Mutating a minibinder against a Gordonia SbtR-like domain

The target is the transcriptional regulator SbtR-like C-terminal domain-containing protein from Gordonia jinghuaiqii.

Target sequence: MRGLAEELRDSHLPAEALAQWVHRYTEFVGTKRGLASALHSGDPAFDALADHFVERLEPAVASLLEAGAEDLRPAVSASTLLHAIALLCQRVPGKELDYNQQMAGVFVDGLYRRRGDAGTRG

Starting binder: SVEEKIEQLIAAVRQFKEMVGPSPSPEELEEDIDLVERAVRSLFGKELPPEELEELIREAVDILRAP

Predicted starting complex, target first:
Amino acid sequence: MRGLAEELRDSHLPAEALAQWVHRYTEFVGTKRGLASALHSGDPAFDALADHFVERLEPAVASLLEAGAEDLRPAVSASTLLHAIALLCQRVPGKELDYNQQMAGVFVDGLYRRRGDAGTRG
Amino acid sequence: SVEEKIEQLIAAVRQFKEMVGPSPSPEELEEDIDLVERAVRSLFGKELPPEELEELIREAVDILRAP
């Protein structure tokens, strides 16, 4: 069975694959966020599990970043990306998860050179 | 409610399984299982009868072990 990152890499351009993977990751973060709220957060076993899951996802993200490496503007590690998206997905009063997903989408789009930028680089 | 928390836990495990990719090493799988079991016992150990707690753990672990 192939993982989500492998499926996306094989069927999409690298930037699109990463954007779609990140969208799924925001759904996962949203699910964890809801659970943490219901559980009076601060449970060390839940925190350890949450941290573990993020670490286990790093190879999938790294493969997506590597696939698009020619087009990436900054050098961004998988760990940095996962943590940045998790920060963007923190609850904002009065907003639903789609607000966070918009921010994550803008962030991912900003990682890649625009078509015009490629010309100036040479 | 406890039922909503259970649904969210199982959803989180399924989402993780989908995203983490293909077959973990045996060591990775055992670590995944250990941490999920510890979290389920900590979160639900006082809210569920023992047989229901073990059933929940089994459900979560089955997701992680699935091919």
């Amino acid at each position: 069975m192939r993982g989500l990152a492998e499926e996306l890499r094989d069927s999409h351009l690298p930037a699109e694959a990463l954007a779609q993977w990140v969208h799924r990751y925001t759904e996962f973060v949203g699910t964890k966020r809801g659970l943490a709220s219901a559980l009076h957060s601060g449970d060390p076993a839940f925190d350890a599990l949450a941290d573990h899951f993020v670490e286990r996802l790093e190879p999938a993200v790294a493969s997506l970043l590597e696939a698009g490496a020619e087009d990436l503007r900054p050098a961004v590690s998988a760990s940095t990306l996962l943590h940045a998206i998790a920060l963007l997905c923190q609850r904002v009063p009065g907003k639903e998860l789609d607000y966070n997903q918009q921010m994550a989408g803008v962030f991912v789009d900003g990682l890649y050179r625009r078509r015009g930028d490629a010309g100036t680089r040479g | 409610s406890v039922e909503e928390k259970i649904e969210q836990l199982i959803a989180a495990v399924r989402q993780f399984k989908e995203m983490v990719g293909p077959s973990p090493s045996p060591e990775e799988l055992e670590e995944d299982i250990d941490l999920v079991e510890r979290a389920v016992r900590s979160l639900f150990g006082k809210e569920l009868p023992p047989e229901e707690l073990e059933e929940l753990i089994r459900e979560a672990v089955d997701i992680l072990r699935a091919p």

All structures and binding effects here are model predictions, and experiments might show something different.

1. The first variant combines E31L, S42N and L43E on binder helix 2. In the starting design, E31 rests against target H52, S42 hydrogen-bonds to target D43, and L43 packs against target L39, D43 and F46. The combination is predicted to weaken binding. L31 and N42 keep the old partners, but E43 loses target F46 and puts its negative charge near target D43. That repulsion is a plausible cause, though the mutations are not tested separately.

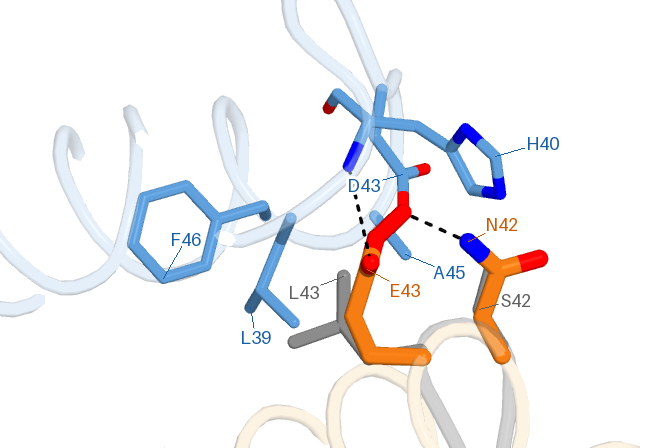
L43E and S42N near target L39, D43, A45 and F46, with old side chains in gray, new ones in orange and target residues in blue. Here and below, any dashes link polar atoms that lie close in one sampled model; the text follows the consensus of the predictions, so the two can differ.

2. Next come V20Y, P24W and P67Y. V20, on helix 1, sits against target R56 and L57, while the loop prolines only graze the target, P24 at R56 and P67 at M1. Predicted affinity falls sharply. Y20 keeps R56 but loses L57, W24 and Y67 find little to touch, and binder E18 loses its backbone hydrogen bond to target L4. Tyrosine may fit the valine's site poorly, and replacing the prolines could also cost rigidity.

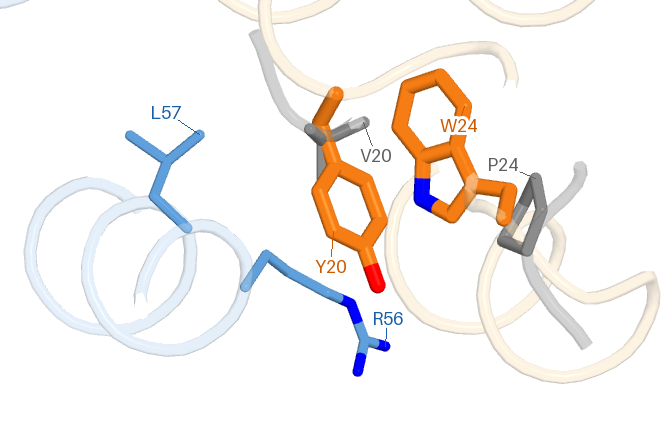
V20Y and P24W beside target R56 and L57.

3. A12V and Q15L both change helix 1. A12 hardly reaches target F28 and T31, whereas Q15 packs on F28 and hydrogen-bonds to T31. The pair is predicted to be deleterious. The binder shifts, placing V12 against target A38 and F53, and L15 against target F28, G34 and L35. Leucine cannot make the glutamine's hydrogen bond, which may have helped hold the helix in register.

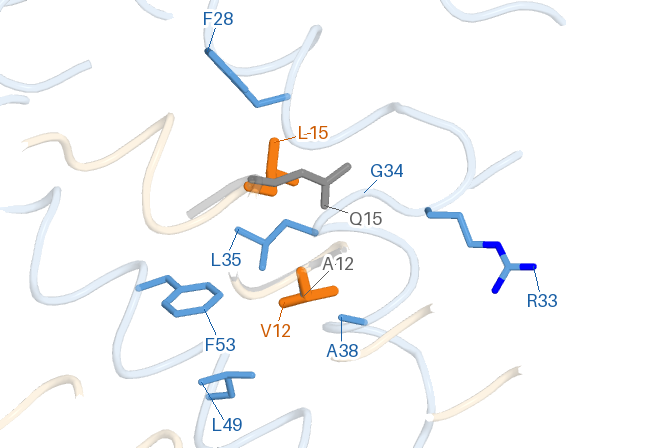
Q15L and A12V near target F28, G34, L35, A38 and F53, with the old binder laid onto the new pose.

4. A12I enlarges the same lightly engaged alanine, and L35N replaces a helix 2 leucine that leans on target H52. The predicted effect is neutral. The binder moves again: I12 reaches target A38, F46 and F53, and N35 hydrogen-bonds to H52, but binder Q8 and L9 lose their hold on target L35. Gains and losses seem to cancel, and the starting design remains the parent.

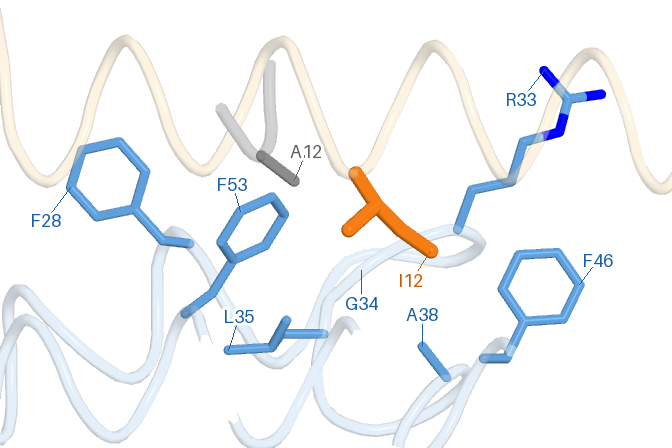
A12I among target F28, A38, F46 and F53.

5. E28M changes a helix 2 glutamate that both packs against target R56 and forms a salt bridge with it. The mutation is predicted to stabilize the complex, and this variant becomes the parent. M28 still lies against R56, without the charge pairing, so the contacts alone do not explain the gain. One possibility is that binder D32, which also pairs with R56, makes a second acid unnecessary and costly to strip of water.

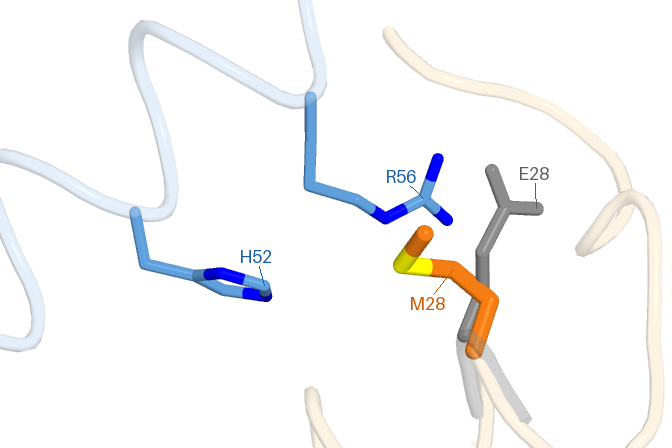
E28M beside target H52 and R56.

6. This variant pairs F16I with S42E. In the parent, F16 on helix 1 contacts target F53 and R56, and S42 hydrogen-bonds to target D43. The changes are predicted to be strongly deleterious. The binder slides so that I16 meets target L35 and F53, while E42 loses the hydrogen bond and touches target A45. A short, branched side chain probably replaces the ring poorly, and an acid is an unlikely partner for D43.

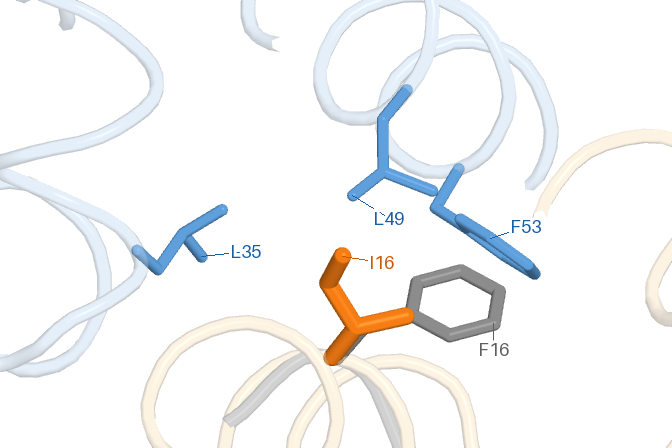
F16I near target L35, L49 and F53, with the old binder laid onto the new pose.

7. Q8L, A11R and M19L run along helix 1. Q8 lies on target L35, A11 just brushes target T31, and M19 nestles among target Y25, F28 and L57. Predicted affinity rises, and all three mutations pass into the new parent. L8 keeps the L35 contact and R11 packs on T31. L19 adds target W21 and R24 to the methionine's partners, with a backbone hydrogen bond to W21, while binder F16 and V20 pick up target L57. A snugger hydrophobic fit is a reasonable explanation, but no single mutation can take the credit.

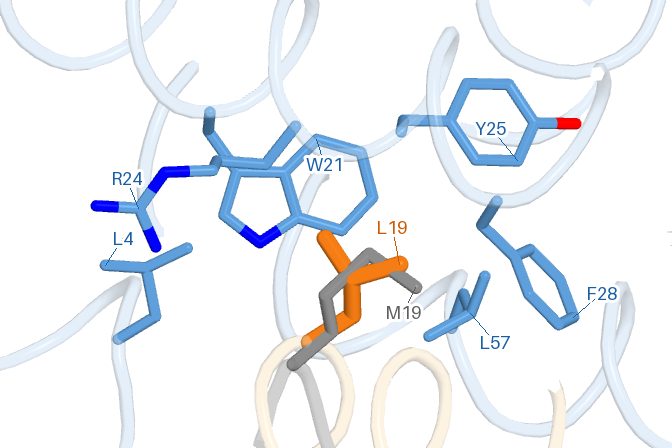
M19L among target W21, R24, Y25, F28 and L57.

8. F16R and V20L alter neighboring turns of helix 1. F16 now touches target F28, F53, R56 and L57, and V20 shares the last two. The variant is predicted to destabilize the complex severely. In a shifted pose, R16 hydrogen-bonds to the backbone of target F53 and E55, L20 scarcely reaches L57, and binder D32 loses its salt bridge to R56. The new hydrogen bonds probably cannot repay the loss of an aromatic ring from this greasy patch.

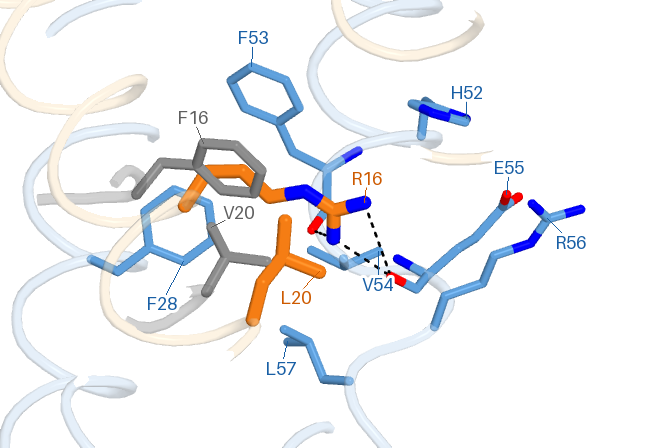
F16R and V20L near target F28, F53, E55, R56 and L57.

9. K5R swaps one positive residue for another near the start of helix 1, where the lysine lies across target A38 and L39. Predicted affinity is essentially unchanged, and the parent stays. R5 touches target L35 and A38 instead. Both residues seem to contribute through their long carbon chains, which arginine and lysine supply about equally well.

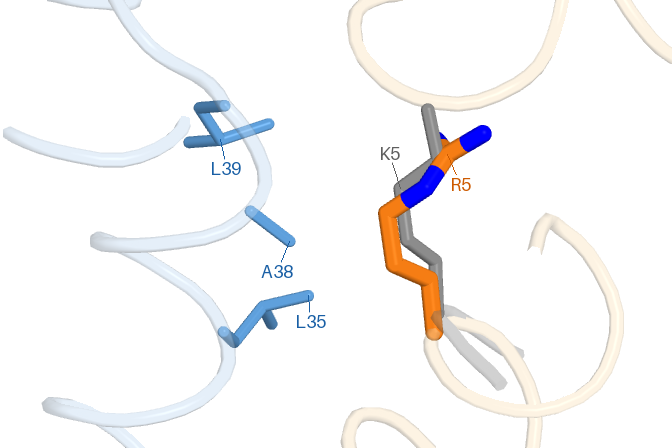
K5R beside target L35, A38 and L39.

10. L8A, S23N and A39L are made together. L8 contacts target L35, the loop residue S23 skims target R56, and A39 on helix 2 touches target L49. The set is predicted to be neutral and is not kept. A8 retains its partner, N23 hydrogen-bonds to the backbone of target M1, and binder L39 spreads across target K32, F46, L49 and F53. However, binder F16 and V20 lose target L57, so extra packing in one place may be offset in another.

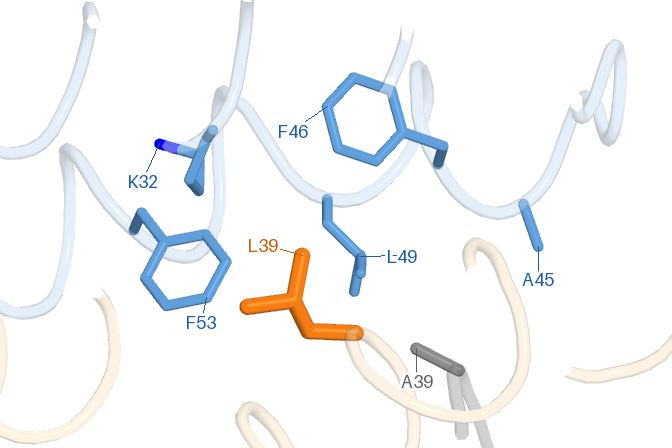
A39L against target K32, F46, L49 and F53.

11. F16M comes with E18S. F16 is in its site between target F28, F53, R56 and L57, while E18, also on helix 1, touches target L4 and forms a salt bridge with target R24. Binding is predicted to weaken. M16 keeps F28 and F53 and gains target L49, but lets go of R56 and L57. S18 makes a backbone hydrogen bond with L4 and no salt bridge. Either loss could matter, and flexible methionine may not cover the patch as a flat ring does.

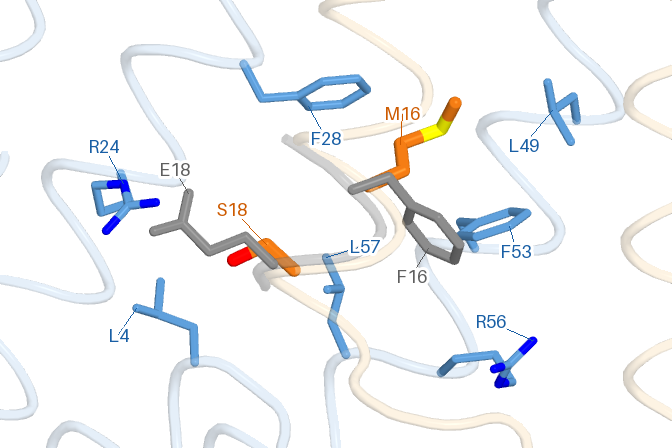
F16M and E18S with target L4, R24, F28, L49, F53, R56 and L57.

12. E18R and L43K introduce positive charges. They replace the glutamate paired with target R24 and the leucine packed against target L39, D43 and F46. Predicted affinity falls. R18 forms a salt bridge with target E7 and hydrogen bonds to the target's N-terminal backbone, but sits close to the like-charged R24. K43 still touches L39 and F46, with no salt bridge to D43. Repulsion at one site and a charge on hydrophobic surface at the other are both plausible costs.

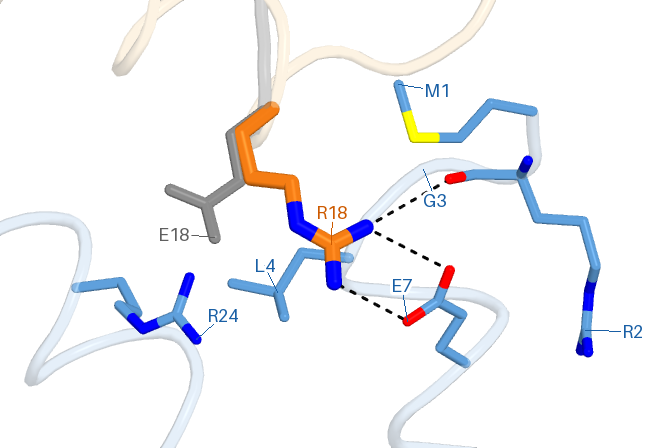
E18R near target R2, L4, E7 and R24.

13. The next variant carries A12F and L43I. In the parent, A12 touches only target F28, and L43 meets target L39, D43 and F46. The pair is predicted to be beneficial and gives the new parent. F12 reaches target F28, T31, K32, F46, L49, A50 and F53, while I43 holds on to L39 and F46. The ring appears to fill a largely aromatic pocket that alanine leaves empty, without the shift seen in the valine and isoleucine variants. This is the likelier source of the gain, although I43 may contribute.

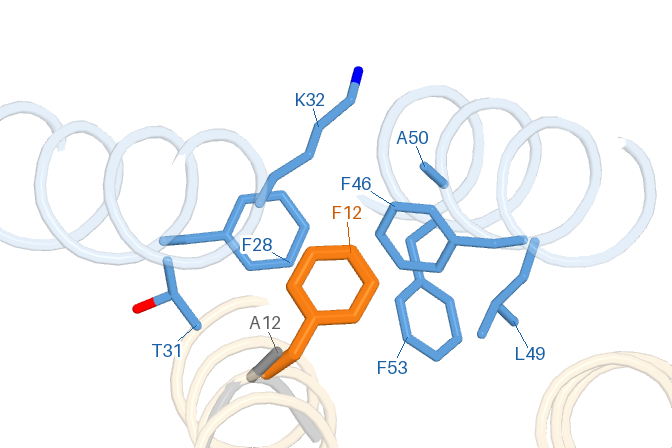
A12F surrounded by target F28, T31, K32, F46, L49, A50 and F53.

14. R38E reverses a charge on helix 2, where the arginine makes only glancing contact with target A45. The mutation is predicted to be neutral, so the parent is retained. E38 is just as peripheral, which probably explains why the sign of the charge matters so little.

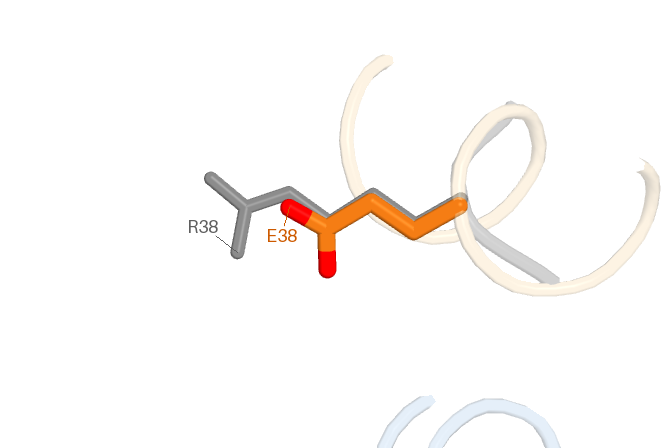
R38E, with no target residue close enough to be drawn.

15. F16Y adds a hydroxyl to the ring that lies against target F28, F53, R56 and L57. Predicted affinity holds steady, and the parent keeps its phenylalanine. Y16 has the same partners, with small gains and losses elsewhere in the interface. The ring seems to do the work, with the hydroxyl simply tolerated.

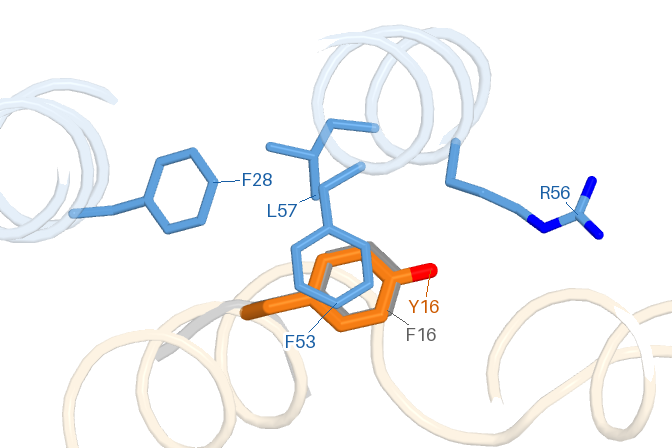
F16Y against target F28, F53, R56 and L57.

16. F16W enlarges that same ring, alongside E18A and S23N. In this parent, E18 only brushes target L4 and R24, and S23 is similarly loose against target R56. The variant is predicted to bind about as well as the parent and is set aside. W16 preserves the phenylalanine's contacts and hydrogen-bonds to the backbone of target F53. A18 remains marginal, and N23 has no lasting contact. The site evidently has room for a larger aromatic, and the glutamate seems dispensable here.

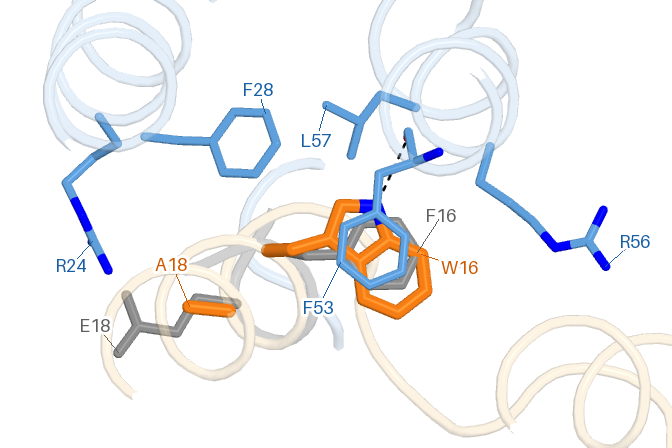
F16W and E18A near target R24, F28, F53, R56 and L57.

17. S23N is now made alone, changing the loop serine at the edge of target R56. It is predicted to neither strengthen nor weaken binding, and is not carried forward. N23 again finds no steady partner, consistent with a position that contributes little to the interface.

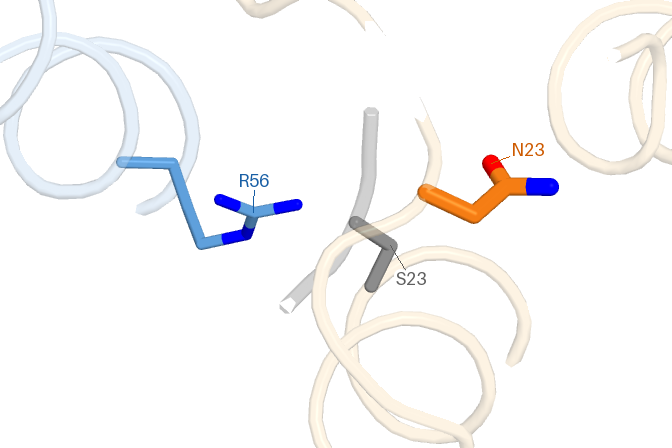
S23N near target R56.

18. F16I, V20I and A39G touch both helices. F16 packs on target F28, F53, R56 and L57, V20 on target R56 and L57, and A39 on target L49. Predicted affinity drops steeply. I16 loses R56, I20 adds F53, and G39 no longer reaches L49. Binder F12 also loses target T31 and F53. Removing the ring at position 16 may loosen the neighboring pocket, and glycine tends to destabilize helices, but these effects cannot be separated.

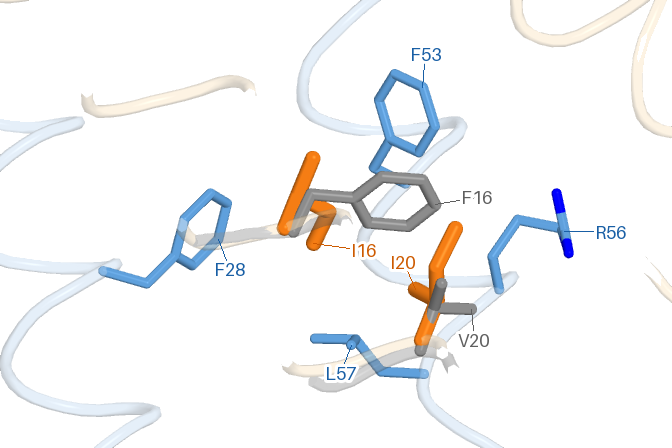
F16I and V20I against target F28, F53, R56 and L57.

19. M28A trims the methionine that rests on target R56. The change is predicted to be neutral, and the parent stands. A28 hardly touches the arginine, so methionine's packing appears to be worth little. This suggests that the earlier predicted benefit of E28M comes mainly from removing the glutamate.

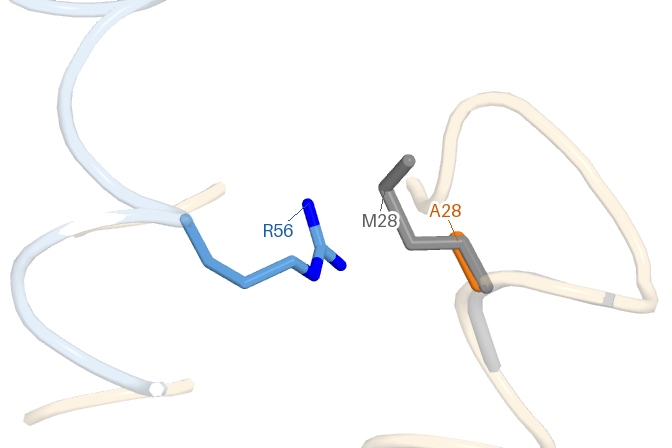
M28A beside target R56.

The best design is variant 13, which carries Q8L, A11R, A12F, M19L, E28M and L43I. It has a confidently modelled interface and is predicted to bind much more strongly than the starting design.

Final binder: SVEEKIELLIRFVRQFKELVGPSPSPEMLEEDIDLVERAVRSIFGKELPPEELEELIREAVDILRAP

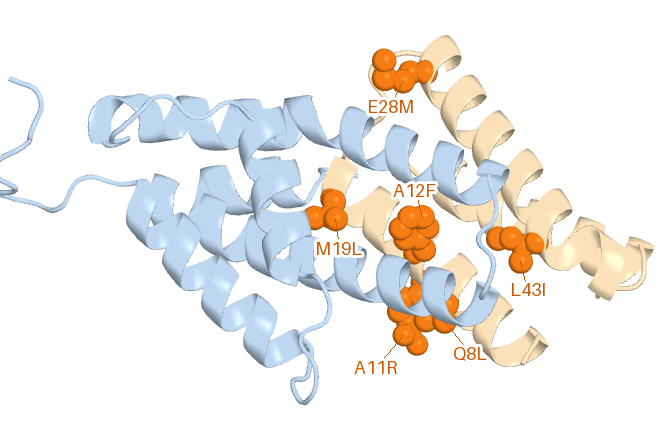
The whole final complex, with the target in pale blue, the binder in pale orange and the side chains that differ from the start as orange spheres.

For this target, the predictions favor a hydrophobic face on binder helix 1, built around two aromatic rings. Phenylalanine at position 12 occupies the pocket lined by target F28, F46, L49 and F53. Position 16, against target F28, F53, R56 and L57, accepts phenylalanine, tyrosine or tryptophan, whereas every variant with a non-aromatic residue there is predicted to bind more weakly. Leucine at position 19 suits the patch around target W21 and Y25. Valine is the safest choice at position 20, since larger residues appear only in variants with large predicted losses, though always alongside other mutations.

On helix 2, the predictions favor an aliphatic residue at position 43 against target L39 and F46, and methionine or alanine over glutamate at position 28. The best design also keeps polar links from binder Q15 to target T31, binder D32 to target H52 and R56, and binder S42 to target D43, none of them tested alone. Binder positions 5, 23 and 38 tolerate the substitutions tried. The changes to avoid are charges on the hydrophobic patches, acids beside target D43, and trading aromatic packing for extra hydrogen bonds.